# Minibinder design review: archaeal elongation factor 1-beta

A phenylalanine in a loop is the landmark of this site on elongation factor 1-beta, a translation factor from an unclassified archaeon. The strands beside it offer a mix of hydrophobic and charged side chains.

Target sequence: MSEVIISFRIMPESTDTDMEKLRERAETIISKAGEIGKVEIQPVAFGLKAIIIHAVMDESKGSPDNVEEELNQLEEVNRAEIIDVRRTVDI

Starting minibinder, 91 residues: SRAMRRLMRVLKRLDPPVGQVILHAARGEIGFDKDEMVEYLVKDGNLTIEQVRELIEVFEEFVREDPNNQTYRDLLEVFRRLLERLKEQHQ

That phenylalanine, the target's Phe46, is surrounded by the binder's Val21 in helix 2, Ile30 and Phe32 in a loop, and Glu36, Met37 and Tyr40 in helix 3. Helix 2 also meets the target's strands through Pro16, Pro17, Gln20 and His24. All structures here, and every judgment that a change raises, lowers or preserves binding, are computed, not measured. Each trial alters the running best, initially the starting design.

## 1. Y40M

Y40M is predicted to render the binder less potent. Tyr40 lies against the target's Ala45 and Phe46, and with methionine the complex cannot be modelled confidently. A flexible chain probably covers this patch less well than a flat ring.

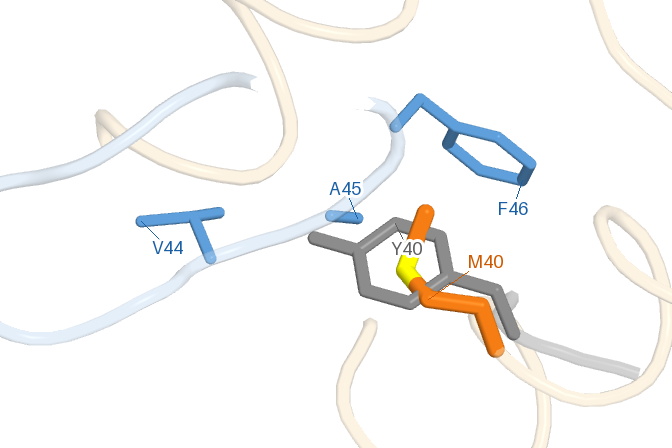
Y40M beside target Val44, Ala45 and Phe46, with the old side chain gray, the new one orange and target residues blue. Only one of the repeated predictions is pictured each time, with dashes for its possible hydrogen bonds; a bond that most other predictions lack is treated as absent in the text.

## 2. L23F

In the modelled complex, L23F is an affinity-reducing change. Leu23, in helix 2, has no consistent contact with the target, yet phenylalanine leaves the binder's placement uncertain. The contacts do not explain the loss.

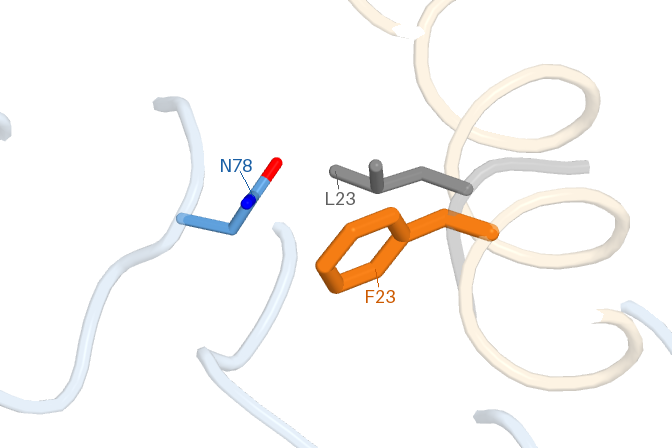
L23F with target Asn78.

## 3. P17I

As far as predicted binding goes, P17I is detrimental. Pro17 nestles against the target's Arg9, Met11 and Val44, while isoleucine yields no reliable arrangement. Hydrophobic character alone seems insufficient to replace the compact ring.

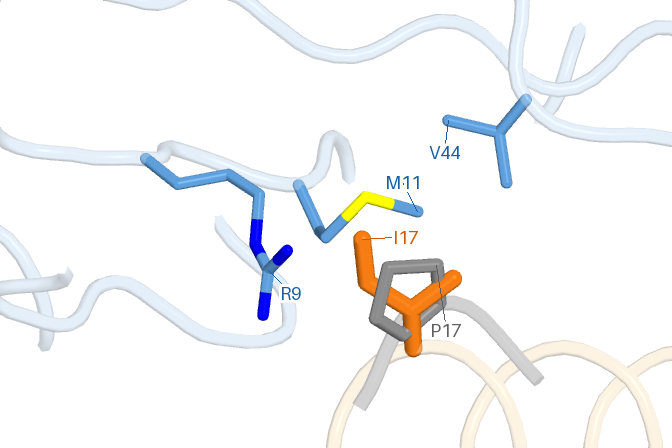
P17I among target Arg9, Met11 and Val44.

## 4. E29D

E29D is expected to make the binder less potent. Glu29, in a binder loop, only grazes the target's Thr15. Aspartate keeps the charge on a shorter chain but gives no dependable model, a result so faint a contact does not explain.

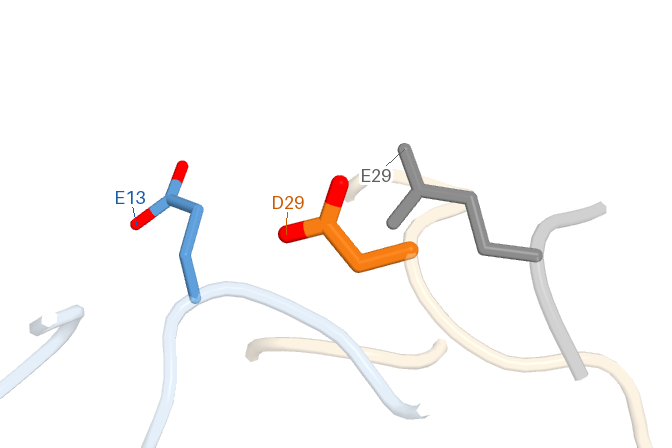
E29D with target Glu13.

## 5. P17R

P17R is computed to be an affinity-reducing change. Proline's fit against the target's strands gives way to an uncertain complex. Arginine may be too long for this spot, and it would bring positive charge toward the target's Arg9.

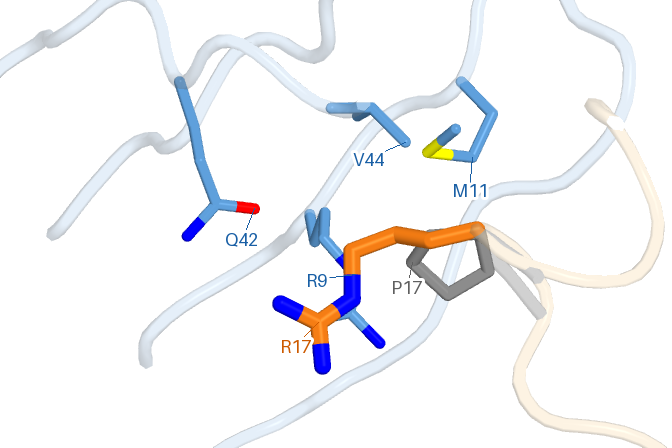
P17R with target Arg9, Met11, Gln42 and Val44.

## 6. P17L

For modelled binding, P17L is detrimental. Leucine should suit the target's Met11 and Val44 chemically, but no convincing fit emerges. Taken with isoleucine, this suggests that proline's size or its backbone constraint early in helix 2 is what matters.

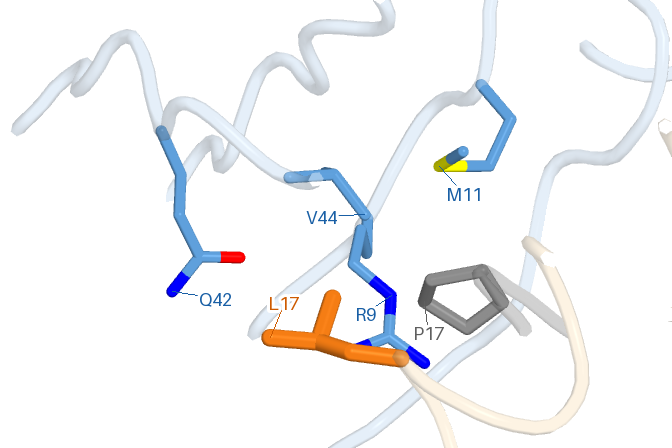
P17L alongside target Arg9, Met11, Gln42 and Val44.

## 7. P17W

P17W renders the binder far less potent in the prediction. The variant has no trustworthy position on the target. The bulky indole probably cannot fit where proline meets the target's Arg9, Met11 and Val44.

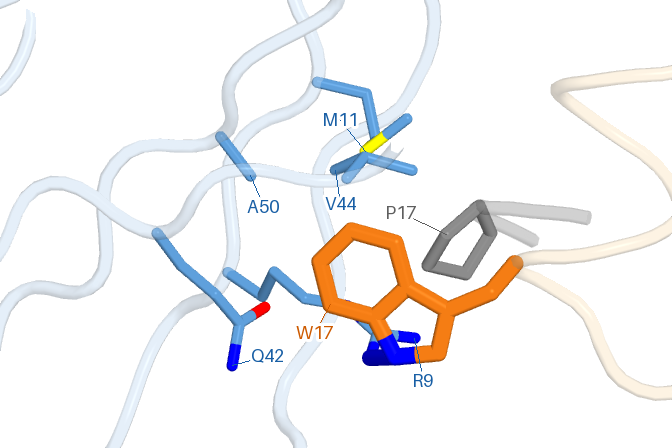
P17W with target Arg9, Met11, Gln42, Val44 and Ala50.

## 8. K12R

In the computed complex, K12R is an affinity-neutral change. Lys12, in helix 1, only brushes the target's Arg79, and arginine does likewise. Keeping the charge at this peripheral position apparently alters little, and the change is not carried forward.

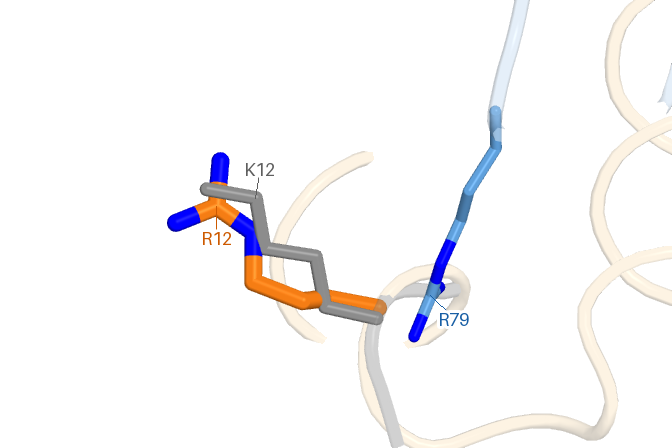
K12R with target Arg79.

## 9. Q20T

Where predicted binding is concerned, Q20T is detrimental. Gln20 rests against the target's Met11, Leu48 and Asn78 and hydrogen-bonds to the backbone of its Pro12. Threonine, which leaves the complex poorly defined, is polar but probably too short to reach that backbone.

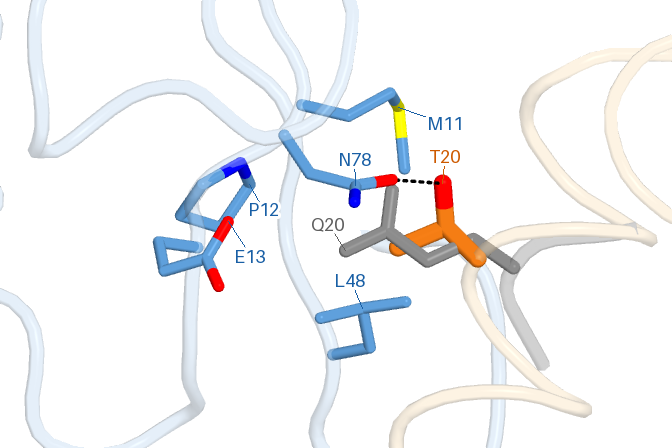
Q20T with target Met11, Pro12, Glu13, Leu48 and Asn78.

## 10. M37I

M37I is predicted to leave the binder less potent. Met37 presses against the target's Phe46, whereas the isoleucine variant cannot be placed reliably. Branching next to the backbone may prevent the side chain from adapting to the ring.

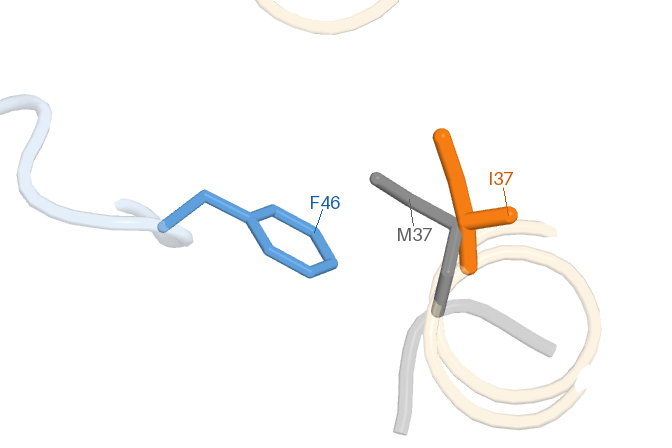
M37I beside target Phe46.

## 11. P16I

P16I is modelled as an affinity-neutral change. Isoleucine lies against the target's Arg79, as proline does. Elsewhere, binder Asp15 loses its salt bridge with target Arg9, and binder His24 its hydrogen bond to the backbone of target Glu13. The new side chain may offset those losses, or they may matter little. The running best keeps Pro16.

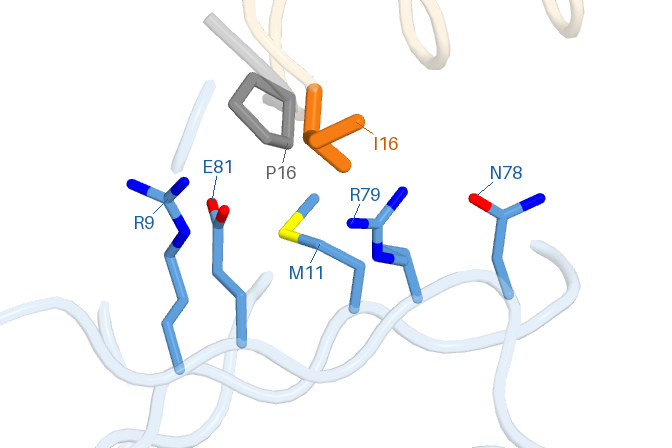
P16I with target Arg9, Met11, Asn78, Arg79 and Glu81.

## 12. M37Y

For binding the target, M37Y is expected to be detrimental. Methionine's contact with the target's Phe46 is replaced by no clear binding mode. Aromatic rings can pair favorably, but the binder residues already around Phe46 may leave no room for another.

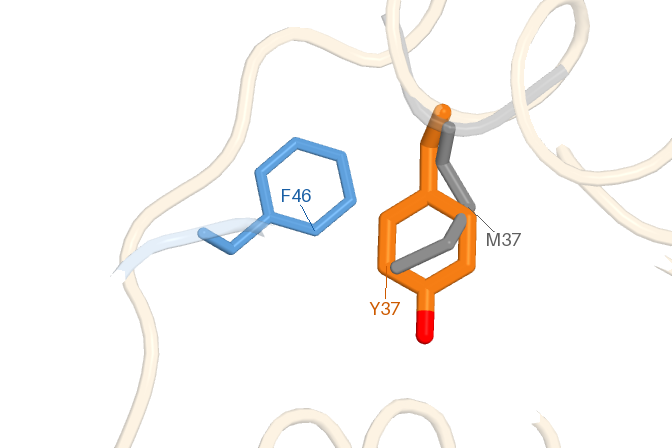
M37Y beside target Phe46.

## 13. P16E

P16E is computed to render the binder far less potent. Pro16 touches the target's Arg79, a plausible partner for glutamate, yet no credible complex results. Repulsion from the target's nearby Glu81, or the cost of partly burying a charge, could be responsible.

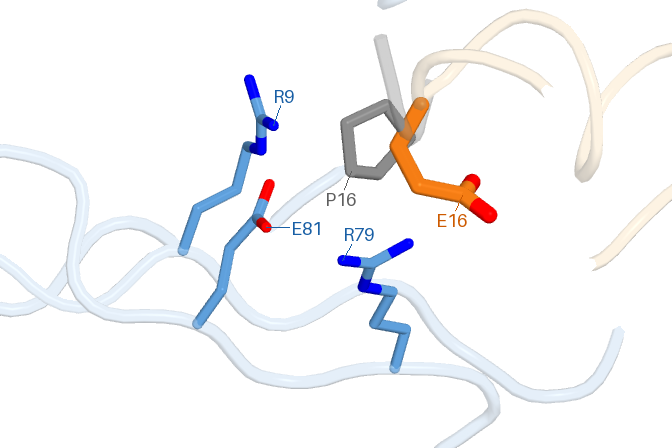
P16E with target Arg9, Arg79 and Glu81.

## 14. P17Y

In the prediction, P17Y is a strongly affinity-reducing change. With tyrosine replacing the proline against target Arg9, Met11 and Val44, the interface is unresolved. Both aromatic replacements fare worse than the others here, which points to limited space.

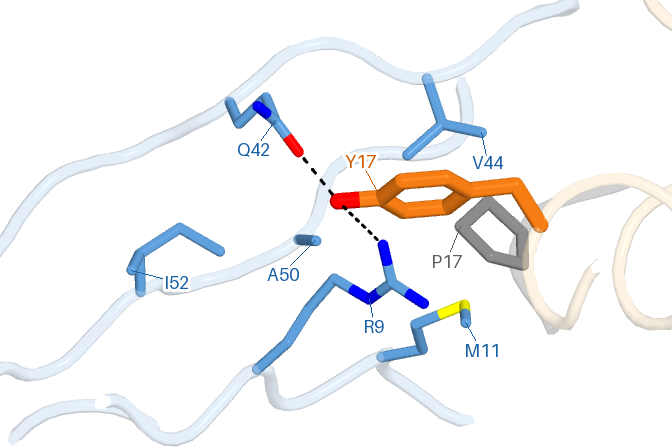
P17Y with target Arg9, Met11, Gln42, Val44, Ala50 and Ile52.

## 15. M37Q

As far as computed binding goes, M37Q is neutral. Glutamine keeps methionine's contact with the target's Phe46 and adds a hydrogen bond to its backbone, although the binder sits differently. Its flexible, methionine-like shape may explain why it is tolerated where isoleucine and tyrosine are not. The change is not kept.

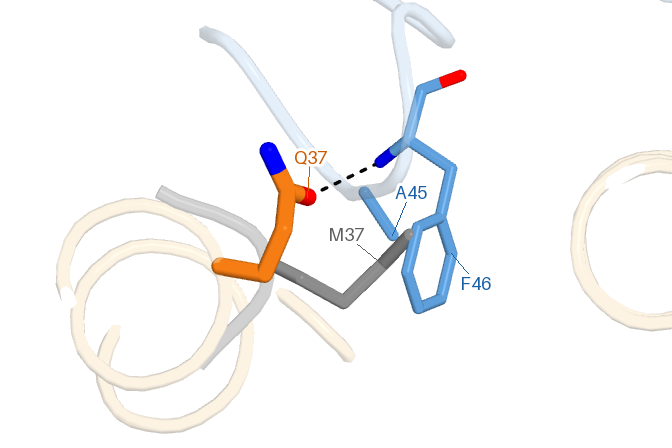
M37Q with target Ala45 and Phe46, the old binder superimposed on the new pose.

## 16. Q20N

Q20N makes the binder less potent, according to the model. Asparagine retains the amide but is one carbon shorter, and the binder's placement becomes doubtful. As with threonine, the likely problem is reaching the target's Pro12 backbone while lying against Met11, Leu48 and Asn78.

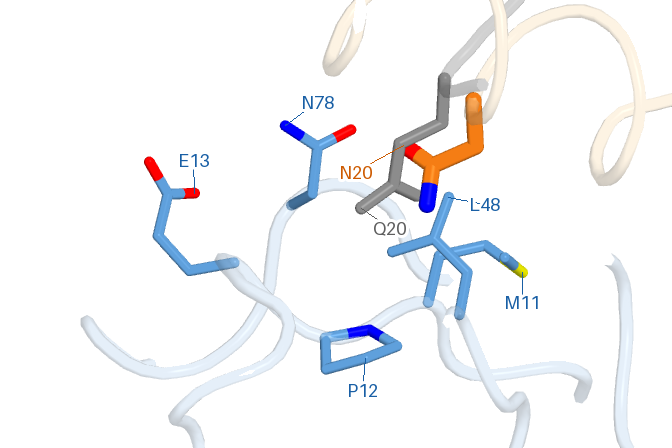
Q20N with target Met11, Pro12, Glu13, Leu48 and Asn78.

## 17. V21I

For the modelled complex, V21I is an affinity-enhancing change. Val21 touches only the target's Phe46, while isoleucine also reaches Ala45 and Leu48. The extra carbon probably fills hydrophobic space while preserving valine's branched shape. This variant becomes the running best.

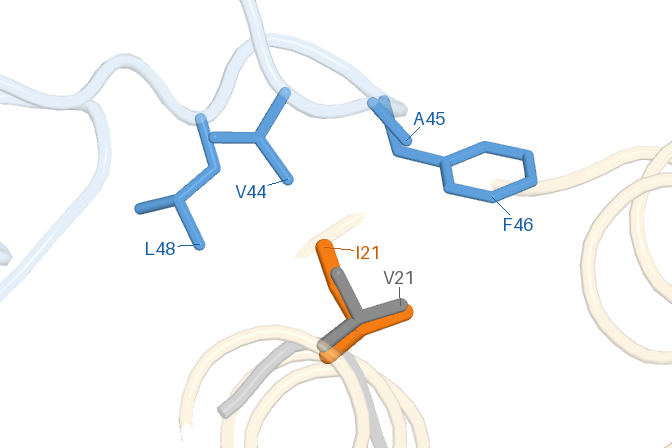
V21I with target Val44, Ala45, Phe46 and Leu48.

## 18. P16V

For predicted binding, P16V is highly beneficial. Valine keeps proline's contact with the target's Arg79 and extends it to Glu81. Binder Gln20 gains a hydrogen bond to target Asn78, while binder Asp15 loses its salt bridge with target Arg9. A small, uncharged, branched side chain may let helix 2 settle better against the strands. The change joins V21I in the running best.

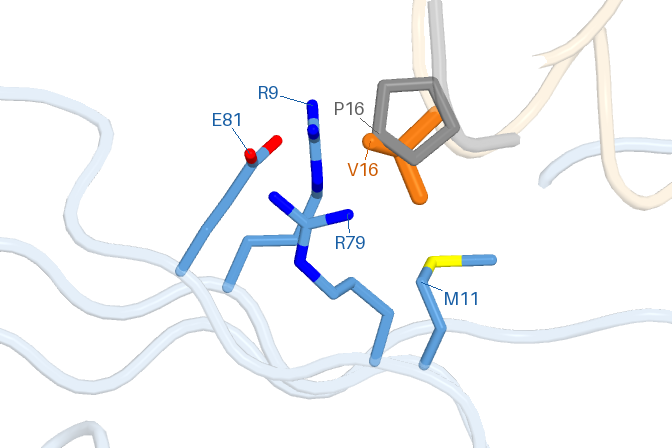
P16V with target Arg9, Met11, Arg79 and Glu81.

## The resulting design

The best design overall is P16V/V21I, predicted to bind far better than the start, with a confidently modelled interface.

Final sequence: SRAMRRLMRVLKRLDVPVGQIILHAARGEIGFDKDEMVEYLVKDGNLTIEQVRELIEVFEEFVREDPNNQTYRDLLEVFRRLLERLKEQHQ

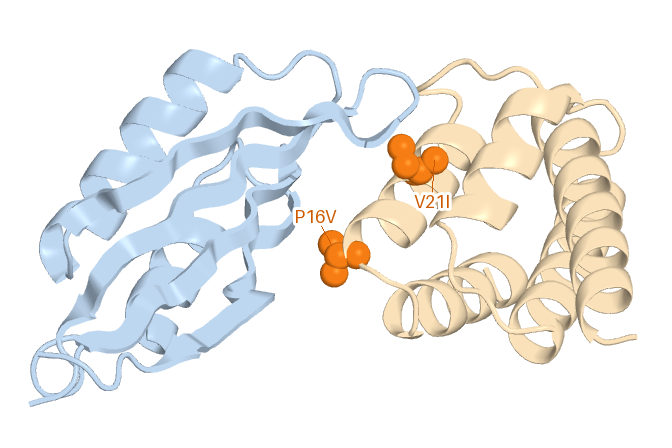
The whole final complex, with the target pale blue, the binder pale orange and the P16V/V21I side chains as orange spheres.

## What this target wants

The predictions favor a close, largely hydrophobic enclosure for the target's Phe46, built from binder Ile21, Ile30, Phe32, Glu36, Met37 and Tyr40. Isoleucine is preferred to valine at 21, and tyrosine to methionine at 40. Position 37 suits a flexible chain, methionine or glutamine. Positions 30, 32 and 36 make contact but are untested.

Along the target's strands, the predictions favor valine at binder position 16 against Arg79 and Glu81, proline at 17 against Arg9 and Met11, and glutamine at 20 to hydrogen-bond with Asn78 and the Pro12 backbone. Val16 is tested only alongside Ile21, so its benefit may depend on that pairing. The salt bridge from binder Asp15 appears dispensable.

In the binder, the predictions most strongly disfavor large aromatics at 17 and glutamate at 16. They also argue against the other replacements tried for Pro17, shorter polar residues at 20, and isoleucine or tyrosine at 37. Leu23 and Glu29 are best kept over phenylalanine and aspartate, despite having little contact with the target.